Editing a minibinder against MraZ

The target was the transcriptional regulator MraZ from Leptotrichiaceae, possibly a single domain of it: MFIGEFSCKVDNKGRVMMPIKFREQLGSEEFVITRGLDNCINLFPIERWSEVEARLKELKMTNSKHRAYQRFILSAATKLSLDNQGRLSIPASLMKYSEIEKNAIITGSDDRIEIWSEEKWETYMNEKIGIIEDIADEIDF

The starting minibinder was: SNMSLKDVLRMYLDFRAKRKAQREQFEALMERRAAAGDDEDEDDDFDAFYQAQFRIQSEFDEGLARAIS

Modelled complex:
């Protein structure tokens, strides 16, 4: 289970230091990174990636939206591990897709890690907080 | 007593503000070192940055745990 939200710096080689909490959970094992739906990067431990692959195989290949989604995820998928210093080297295509420059947010989402541009994360959360505040007025006693 | 959802949201906003402030302090330090041509202890500075980020996160997590107990 991945939980937390960490600000990280991207170096001039496209590398980010994985937060120590997540480094401990990932260890030296390989994982898969790929596109996330909100212009972010998803990182899956291999065991979880196997479940993602299984779900992708359940899609109907006669459905063009299903094929587009499957291609969207699989074509960017890259198997990696952290380097000796606990850094993740983000492929250029995923840096471009996520629009990460120098500042990233690395956050846990239960069974995966998400990596966002800090600017995009702050915008996303500001919008969601506005919605949550409206809901809180309706559901608090 | 338990905190309202609005109180939890305020804690989260405070957490985000602290995280941003710490990042800006680090950026200012790195700019000063670059202007002085000083790259000594850069790894120690990055370690301190990430430890501070971890502490900020831990304080938020601990505060949230107390609020819902």
């Amino acid at each position: 289970m991945f939980i937390g939200e960490f600000s990280c710096k991207v170096d001039n080689k496209g590398r980010v230091m994985m937060p120590i909490k997540f480094r401990e959970q990932l260890g030296s094992e390989e994982f898969v990174i790929t596109r996330g739906l909100d212009n972010c990067i998803n990182l899956f431990p291999i065991e979880r990636w196997s479940e993602v692959e299984a779900r992708l195989k359940e899609l109907k290949m006669t459905n063009s939206k299903h094929r587009a989604y499957q291609r969207f995820i699989l074509s960017a998928a890259t198997k990696l591990s952290l380097d000796n210093q606990g850094r993740l080297s983000i492929p250029a295509s995923l840096m471009k897709y996520s629009e990460i420059e120098k500042n990233a947010i690395i956050t846990g989402s239960d069974d995966r890690i998400e990596i966002w541009s800090e600017e995009k994360w702050e915008t996303y959360m500001n919008e969601k907080i506005g919605i949550i505040e409206d809901i809180a007025d309706e559901i608090d006693f | 007593s338990n905190m309202s959802l609005k109180d939890v949201l305020r804690m989260y906003l405070d957490f985000r503000a602290k995280r941003k402030a710490q990042r800006e302090q680090f950026e200012a330090l790195m700019e000063r070192r670059a202007a002085a041509g000083d790259d000594e202890d850069e790894d120690d500075d990055f370690d301190a940055f990430y430890q501070a980020q971890f502490r900020i996160q831990s304080e938020f997590d601990e505060g949230l745990a107390r609020a819902i107990s």

All structures and binding outcomes here were computed predictions, and none was checked by experiment.

1. R19L/D47A was predicted to bind worse than the starting design. Arg19, on the binder's first helix, had formed salt bridges with target Glu5 and Glu122 and rested against Ser7 and Ile105. Binder Asp47, on the second helix, had no regular partner. Placing an oily leucine between two carboxylates may have been costly, but the variant had no reliable pose to inspect, and the two edits could not be separated.

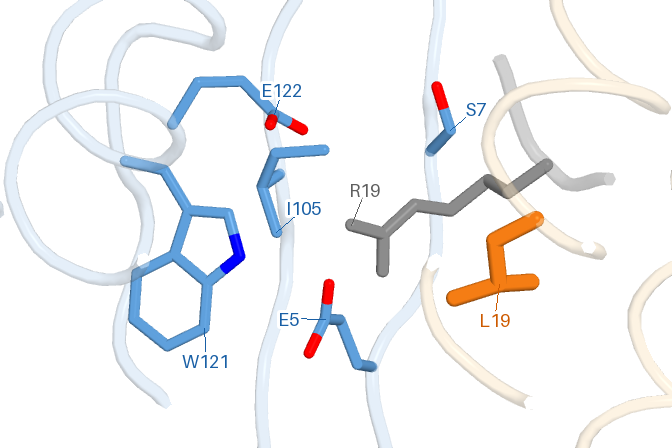
R19L beside target Glu5, Ser7, Ile105 and Glu122, with the old side chain gray, the new one orange and target residues blue. The close-ups each come from a single predicted structure, whose polar contacts are dashed; only those that persist from model to model count as bonds in the text.

2. R16Q also weakened the modelled interaction relative to the start. Arg16 of the binder's first helix had paired with target Glu122 through a salt bridge and hydrogen-bonded to both its backbone and Asn126. Glutamine is shorter and neutral, so lost reach or charge was a likely cause, although its own position was uncertain.

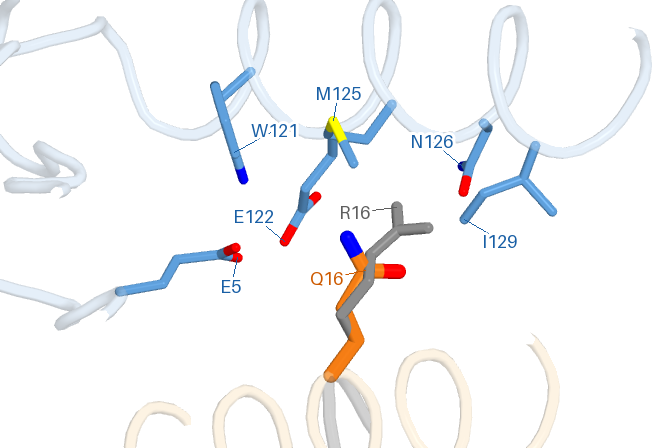
R16Q with target Glu122, Met125 and Asn126 nearby.

3. Y12N/E27Y was a poorer predicted binder than the start. On the first helix, Tyr12 had lain against target Glu5, Met125 and Ile129 and hydrogen-bonded to Glu5. Binder Glu27 had made a salt bridge to target Lys9 and a hydrogen bond to Asn103. The variant could not be placed reliably, and either the lost ring at 12 or the lost charge at 27 could have mattered.

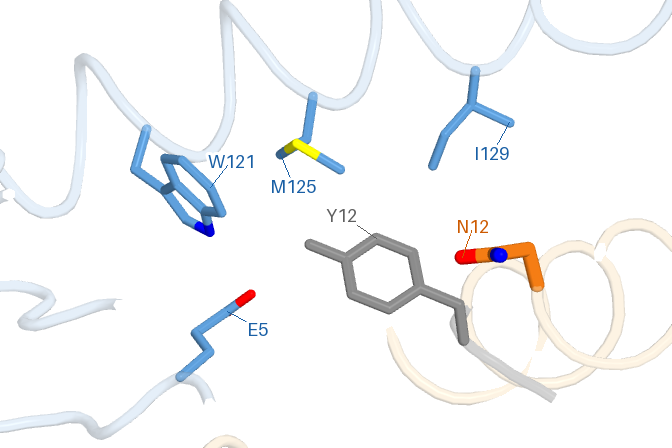
Y12N among target Glu5, Trp121, Met125 and Ile129.

4. With L9Y/F49Q, the modelled interaction again got weaker. Leu9 on the first helix had touched target Glu133, while Phe49 on the second had covered the target strand from Ser7 to Lys9. Tyrosine may have been too bulky, or glutamine too polar to replace an aromatic face, but no trustworthy pose emerged to settle the question.

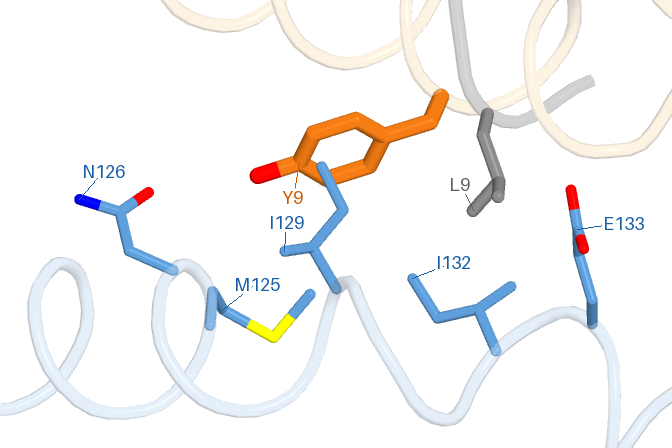
L9Y near target Ile129, Ile132 and Glu133.

5. R19A/R23M was predicted to bind about as well as the start and was not kept. Ala19 only grazed target Ser7. One turn along the first helix, Met23 touched target Ser7, Asn103 and Glu118 but lacked the former salt bridge to Glu118. Binder Arg16 left target Glu122 and Asn126 to pair with Glu5, while binder Lys20 took over Glu122. This rearrangement of positive charges may have compensated for the missing arginines.

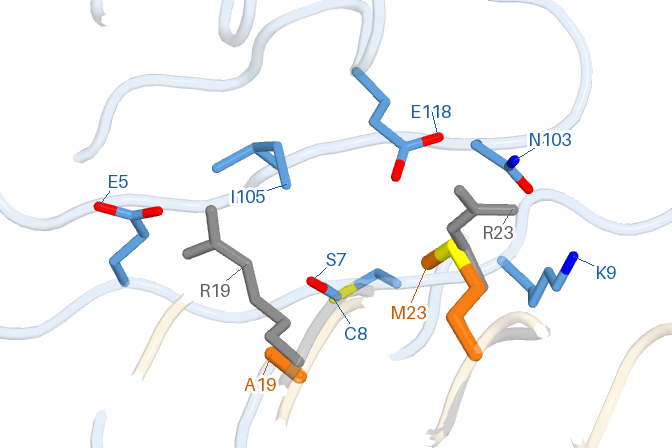
R19A/R23M with target Glu5, Ser7, Asn103 and Glu118.

6. K6H/R19N was predicted to bind worse, so the start remained the working design. Lys6, early in the first helix, had formed a salt bridge with target Asp137, and binder Arg19 had bridged target Glu5 and Glu122. Asparagine and a mostly uncharged histidine probably suited these acidic partners less well, though the pose was too uncertain to confirm this or to blame one edit.

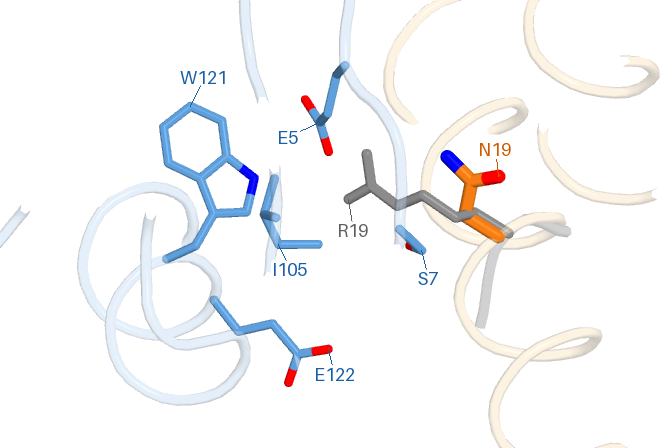
R19N beside target Glu5, Ser7 and Glu122.

7. E27N/Q57A was a better predicted binder and became the working design. Asn27 held target Lys9 by a hydrogen bond instead of a salt bridge, and the bond to Asn103 disappeared. On the second helix, Ala57 still touched target Phe6 but gave up Gly4 and Glu5, including a backbone hydrogen bond. Binder Phe54 newly reached Phe6. That nonpolar contact may have helped, but with polar bonds lost at both sites, the contacts did not fully explain the gain.

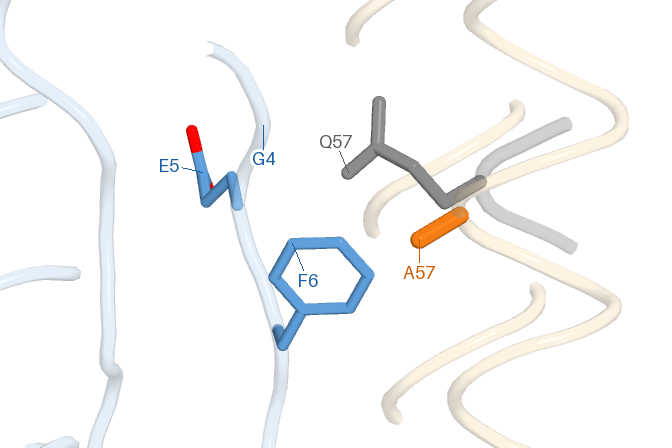
Q57A next to target Gly4, Glu5 and Phe6.

8. R19Q made the modelled interaction weaker than that of the new working design. Arg19 had still been pairing with target Glu5 and Glu122, and the glutamine variant found no dependable pose. This single edit suggested that positive charge was useful here, although R19A/R23M had shown that its loss could be tolerated in a setting where neighbours took over the salt bridges.

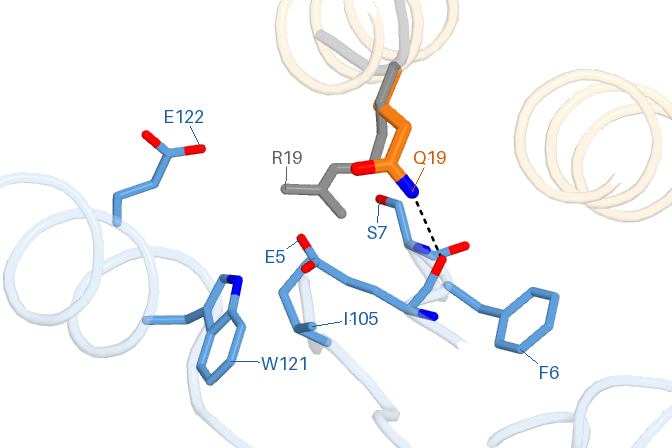
R19Q among target Glu5, Phe6, Ser7 and Glu122.

9. R16M was predicted to bind worse. Methionine lay against target Glu122 and Met125, whereas arginine had offered a salt bridge to Glu122 and a hydrogen bond to Asn126. Binder Arg23 replaced Arg19 as a partner of Glu122, and binder Tyr12 and Leu13 gained contacts with target Trp121 and Ile129. However, binder Leu5 lost target Ala136, and binder Asp61 lost its salt bridge to target Lys21. Taken with R16Q, this suggested that neither a neutral polar group nor nonpolar packing could replace arginine here.

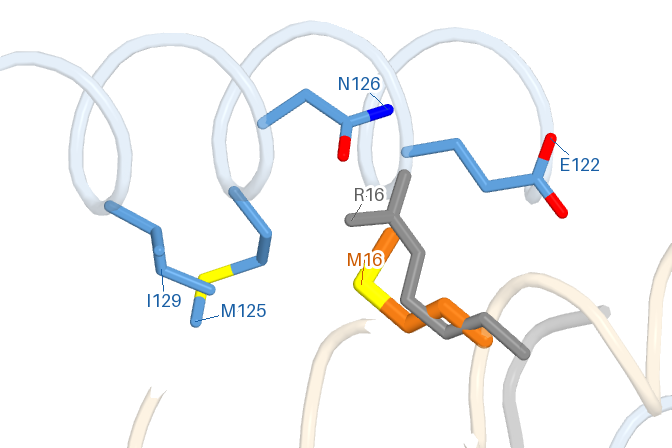
R16M with target Glu122, Met125, Asn126 and Ile129.

10. K6R strengthened the modelled interaction and was carried forward. Both side chains rested on target Ala136 and formed a salt bridge with Asp137, so the contacts left the difference unexplained. Arginine's longer reach and broad guanidinium group may simply have met the carboxylate with better geometry.

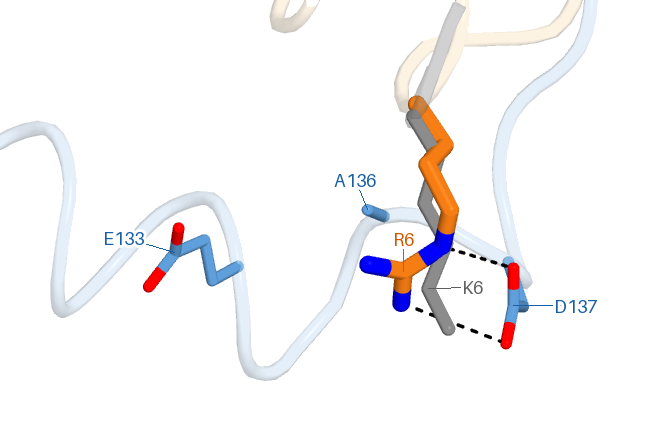
K6R beside target Glu133, Ala136 and Asp137.

11. F54Y/A57Q was predicted to bind better, and both second-helix edits entered the working design. Phe54 had touched target Phe6, Cys8, Met17 and Pro19, whereas Tyr54 lay against Ile20 and Lys21, perhaps a more comfortable setting for its hydroxyl. The restored Gln57 kept target Phe6 and recovered Gly4 and the hydrogen bond to the Glu5 backbone. Binder Arg19 traded target Ile105 for Phe6 and a hydrogen bond to Ser7, and binder Lys20 reached target Glu122. Neither edit could be credited alone.

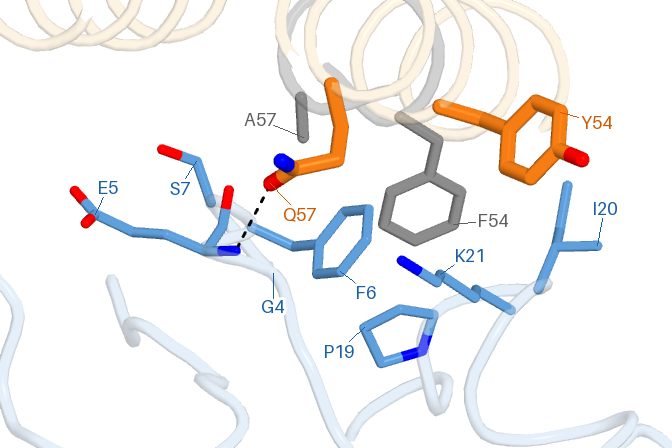
F54Y/A57Q with target Gly4, Glu5, Phe6, Ile20 and Lys21.

12. Y12H/N27R was a far poorer predicted binder. It removed the tyrosine that had spanned target Glu5, Met125 and Ile129, and put a positive charge where Asn27 had hydrogen-bonded to target Lys9. A smaller ring and charge repulsion were both plausible causes, but there was no credible pose in which to examine them.

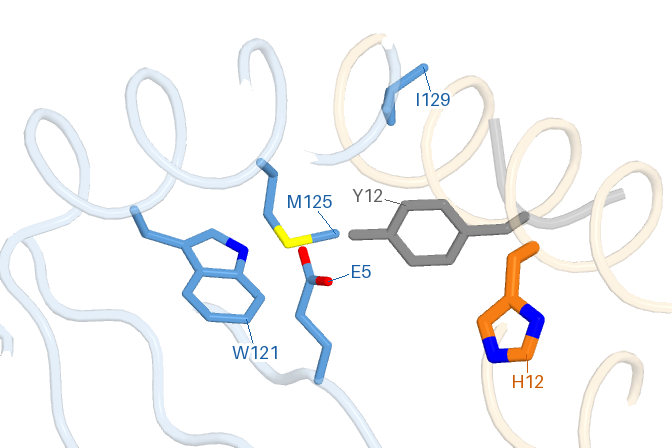
Y12H near target Glu5, Trp121, Met125 and Ile129.

13. The modelled interaction got weaker with N27A/Q57M. Ala27 lost the hydrogen bond to target Lys9 and found no lasting replacement. Met57 lay along target Gly4, Glu5 and Phe6 but lacked glutamine's bond to the Glu5 backbone. Losing these polar links together may have been the cost, although the earlier Ala57 design had managed without the second.

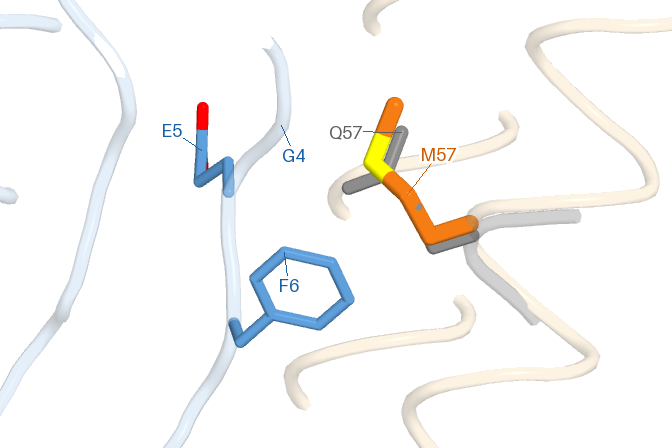
Q57M alongside target Gly4, Glu5 and Phe6.

14. N27D/I68L was predicted to bind better and became the working design. Asp27 turned the hydrogen bond with target Lys9 into a salt bridge, adding charge with little change in size. Near the end of the second helix, Leu68 reached target Phe141, whereas Ile68 had made no consistent contact. Binder Arg23 also came to rest on target Asn103. The charge pair, the hydrophobic contact or both could have contributed.

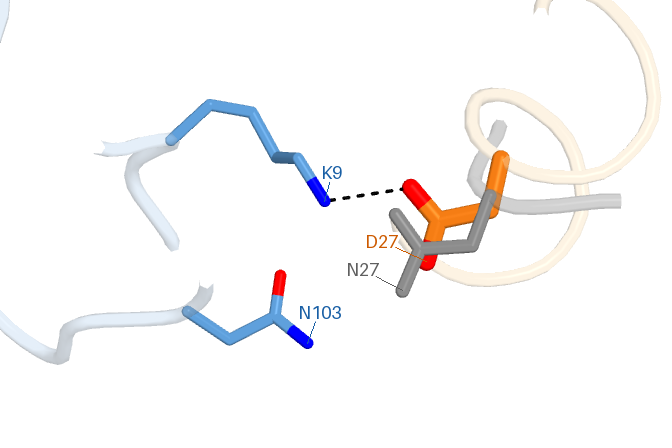
N27D with target Lys9 and Asn103.

15. N2G left predicted binding about the same and was not adopted. Asn2, in the binder's N-terminal loop, had no stable partner. Gly2 merely brushed target Phe141, and binder Ser1 gained a contact with the same ring. Such contacts at a chain end probably added little.

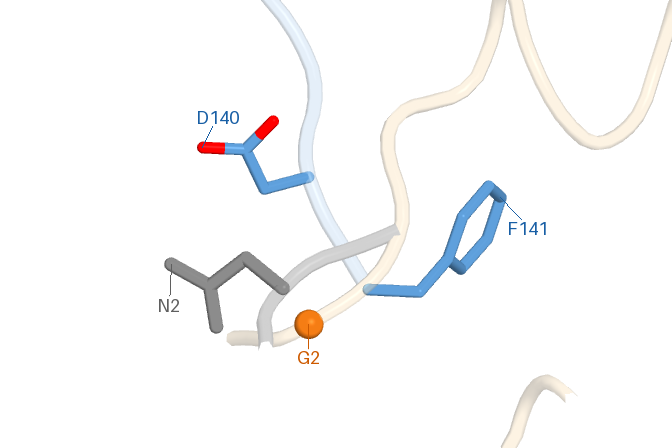
N2G near target Asp140 and Phe141.

16. M3A/S4T was a poorer predicted binder. In the same loop, Met3 had shared a backbone hydrogen bond with target Phe141, and Ser4 had lightly touched Ile139, Asp140 and Phe141. Neither replacement stayed in contact. Farther away, binder Arg19 lost target Phe6 and its hydrogen bond to Ser7, and binder Arg23 also lost Ser7. Since alanine has the same backbone groups as methionine, a shift in the loop or the overall pose seemed likely.

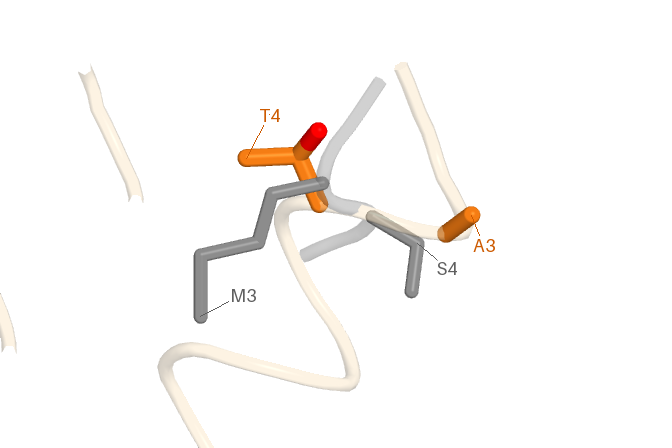
M3A/S4T, with the old binder laid onto the new pose and no target residue close enough to draw.

The best design was variant 14, which differed from the start by K6R/E27D/F54Y/I68L, with position 57 back at glutamine. It had a confidently modelled interface and was predicted to bind far better than the start.

Its sequence was: SNMSLRDVLRMYLDFRAKRKAQREQFDALMERRAAAGDDEDEDDDFDAFYQAQYRIQSEFDEGLARALS

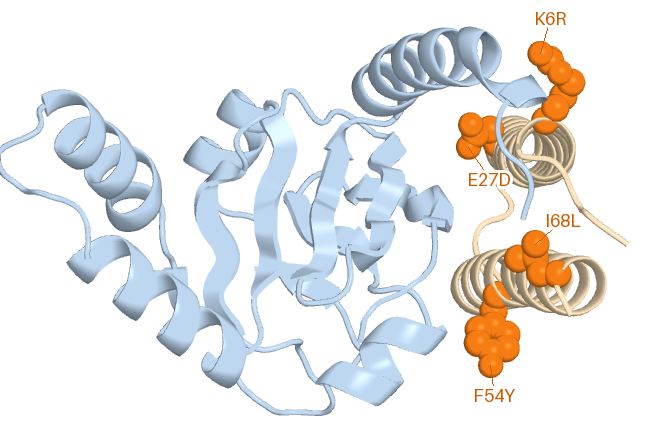
The whole final complex, with the target pale blue, the binder pale orange and side chains that differ from the start as orange spheres.

Against MraZ, the predictions favored long, positive side chains along the binder's first helix: Arg6 for target Asp137, Arg16 for Glu122, Arg19 for Glu5 and Glu122, and Arg23 for Glu118. Single edits supported arginine at 6, 16 and 19. Binder Leu5, Leu9, Tyr12 and Leu13 supplied nonpolar surface for target Met125, Ile129, Ile132 and Ala136, while a short, acidic Asp27 met target Lys9.

On the second helix, the favored design used aromatic residues at 46, 49 and 50 to cover the target strand from Ser7 to Lys9. Binder Tyr54 faced target Ile20 and Lys21, binder Gln57 bonded to the target Glu5 backbone, and binder Leu68 joined the N-terminal loop at target Phe141. The choices at 27, 54, 57 and 68 rested on paired edits and were less certain.

The predictions disfavored neutral residues at binder position 16, and at 19 unless neighbouring charges stepped in. With the same caution about paired edits, they also argued against shrinking Tyr12, placing a positive charge opposite target Lys9, or disturbing binder Met3 and Ser4.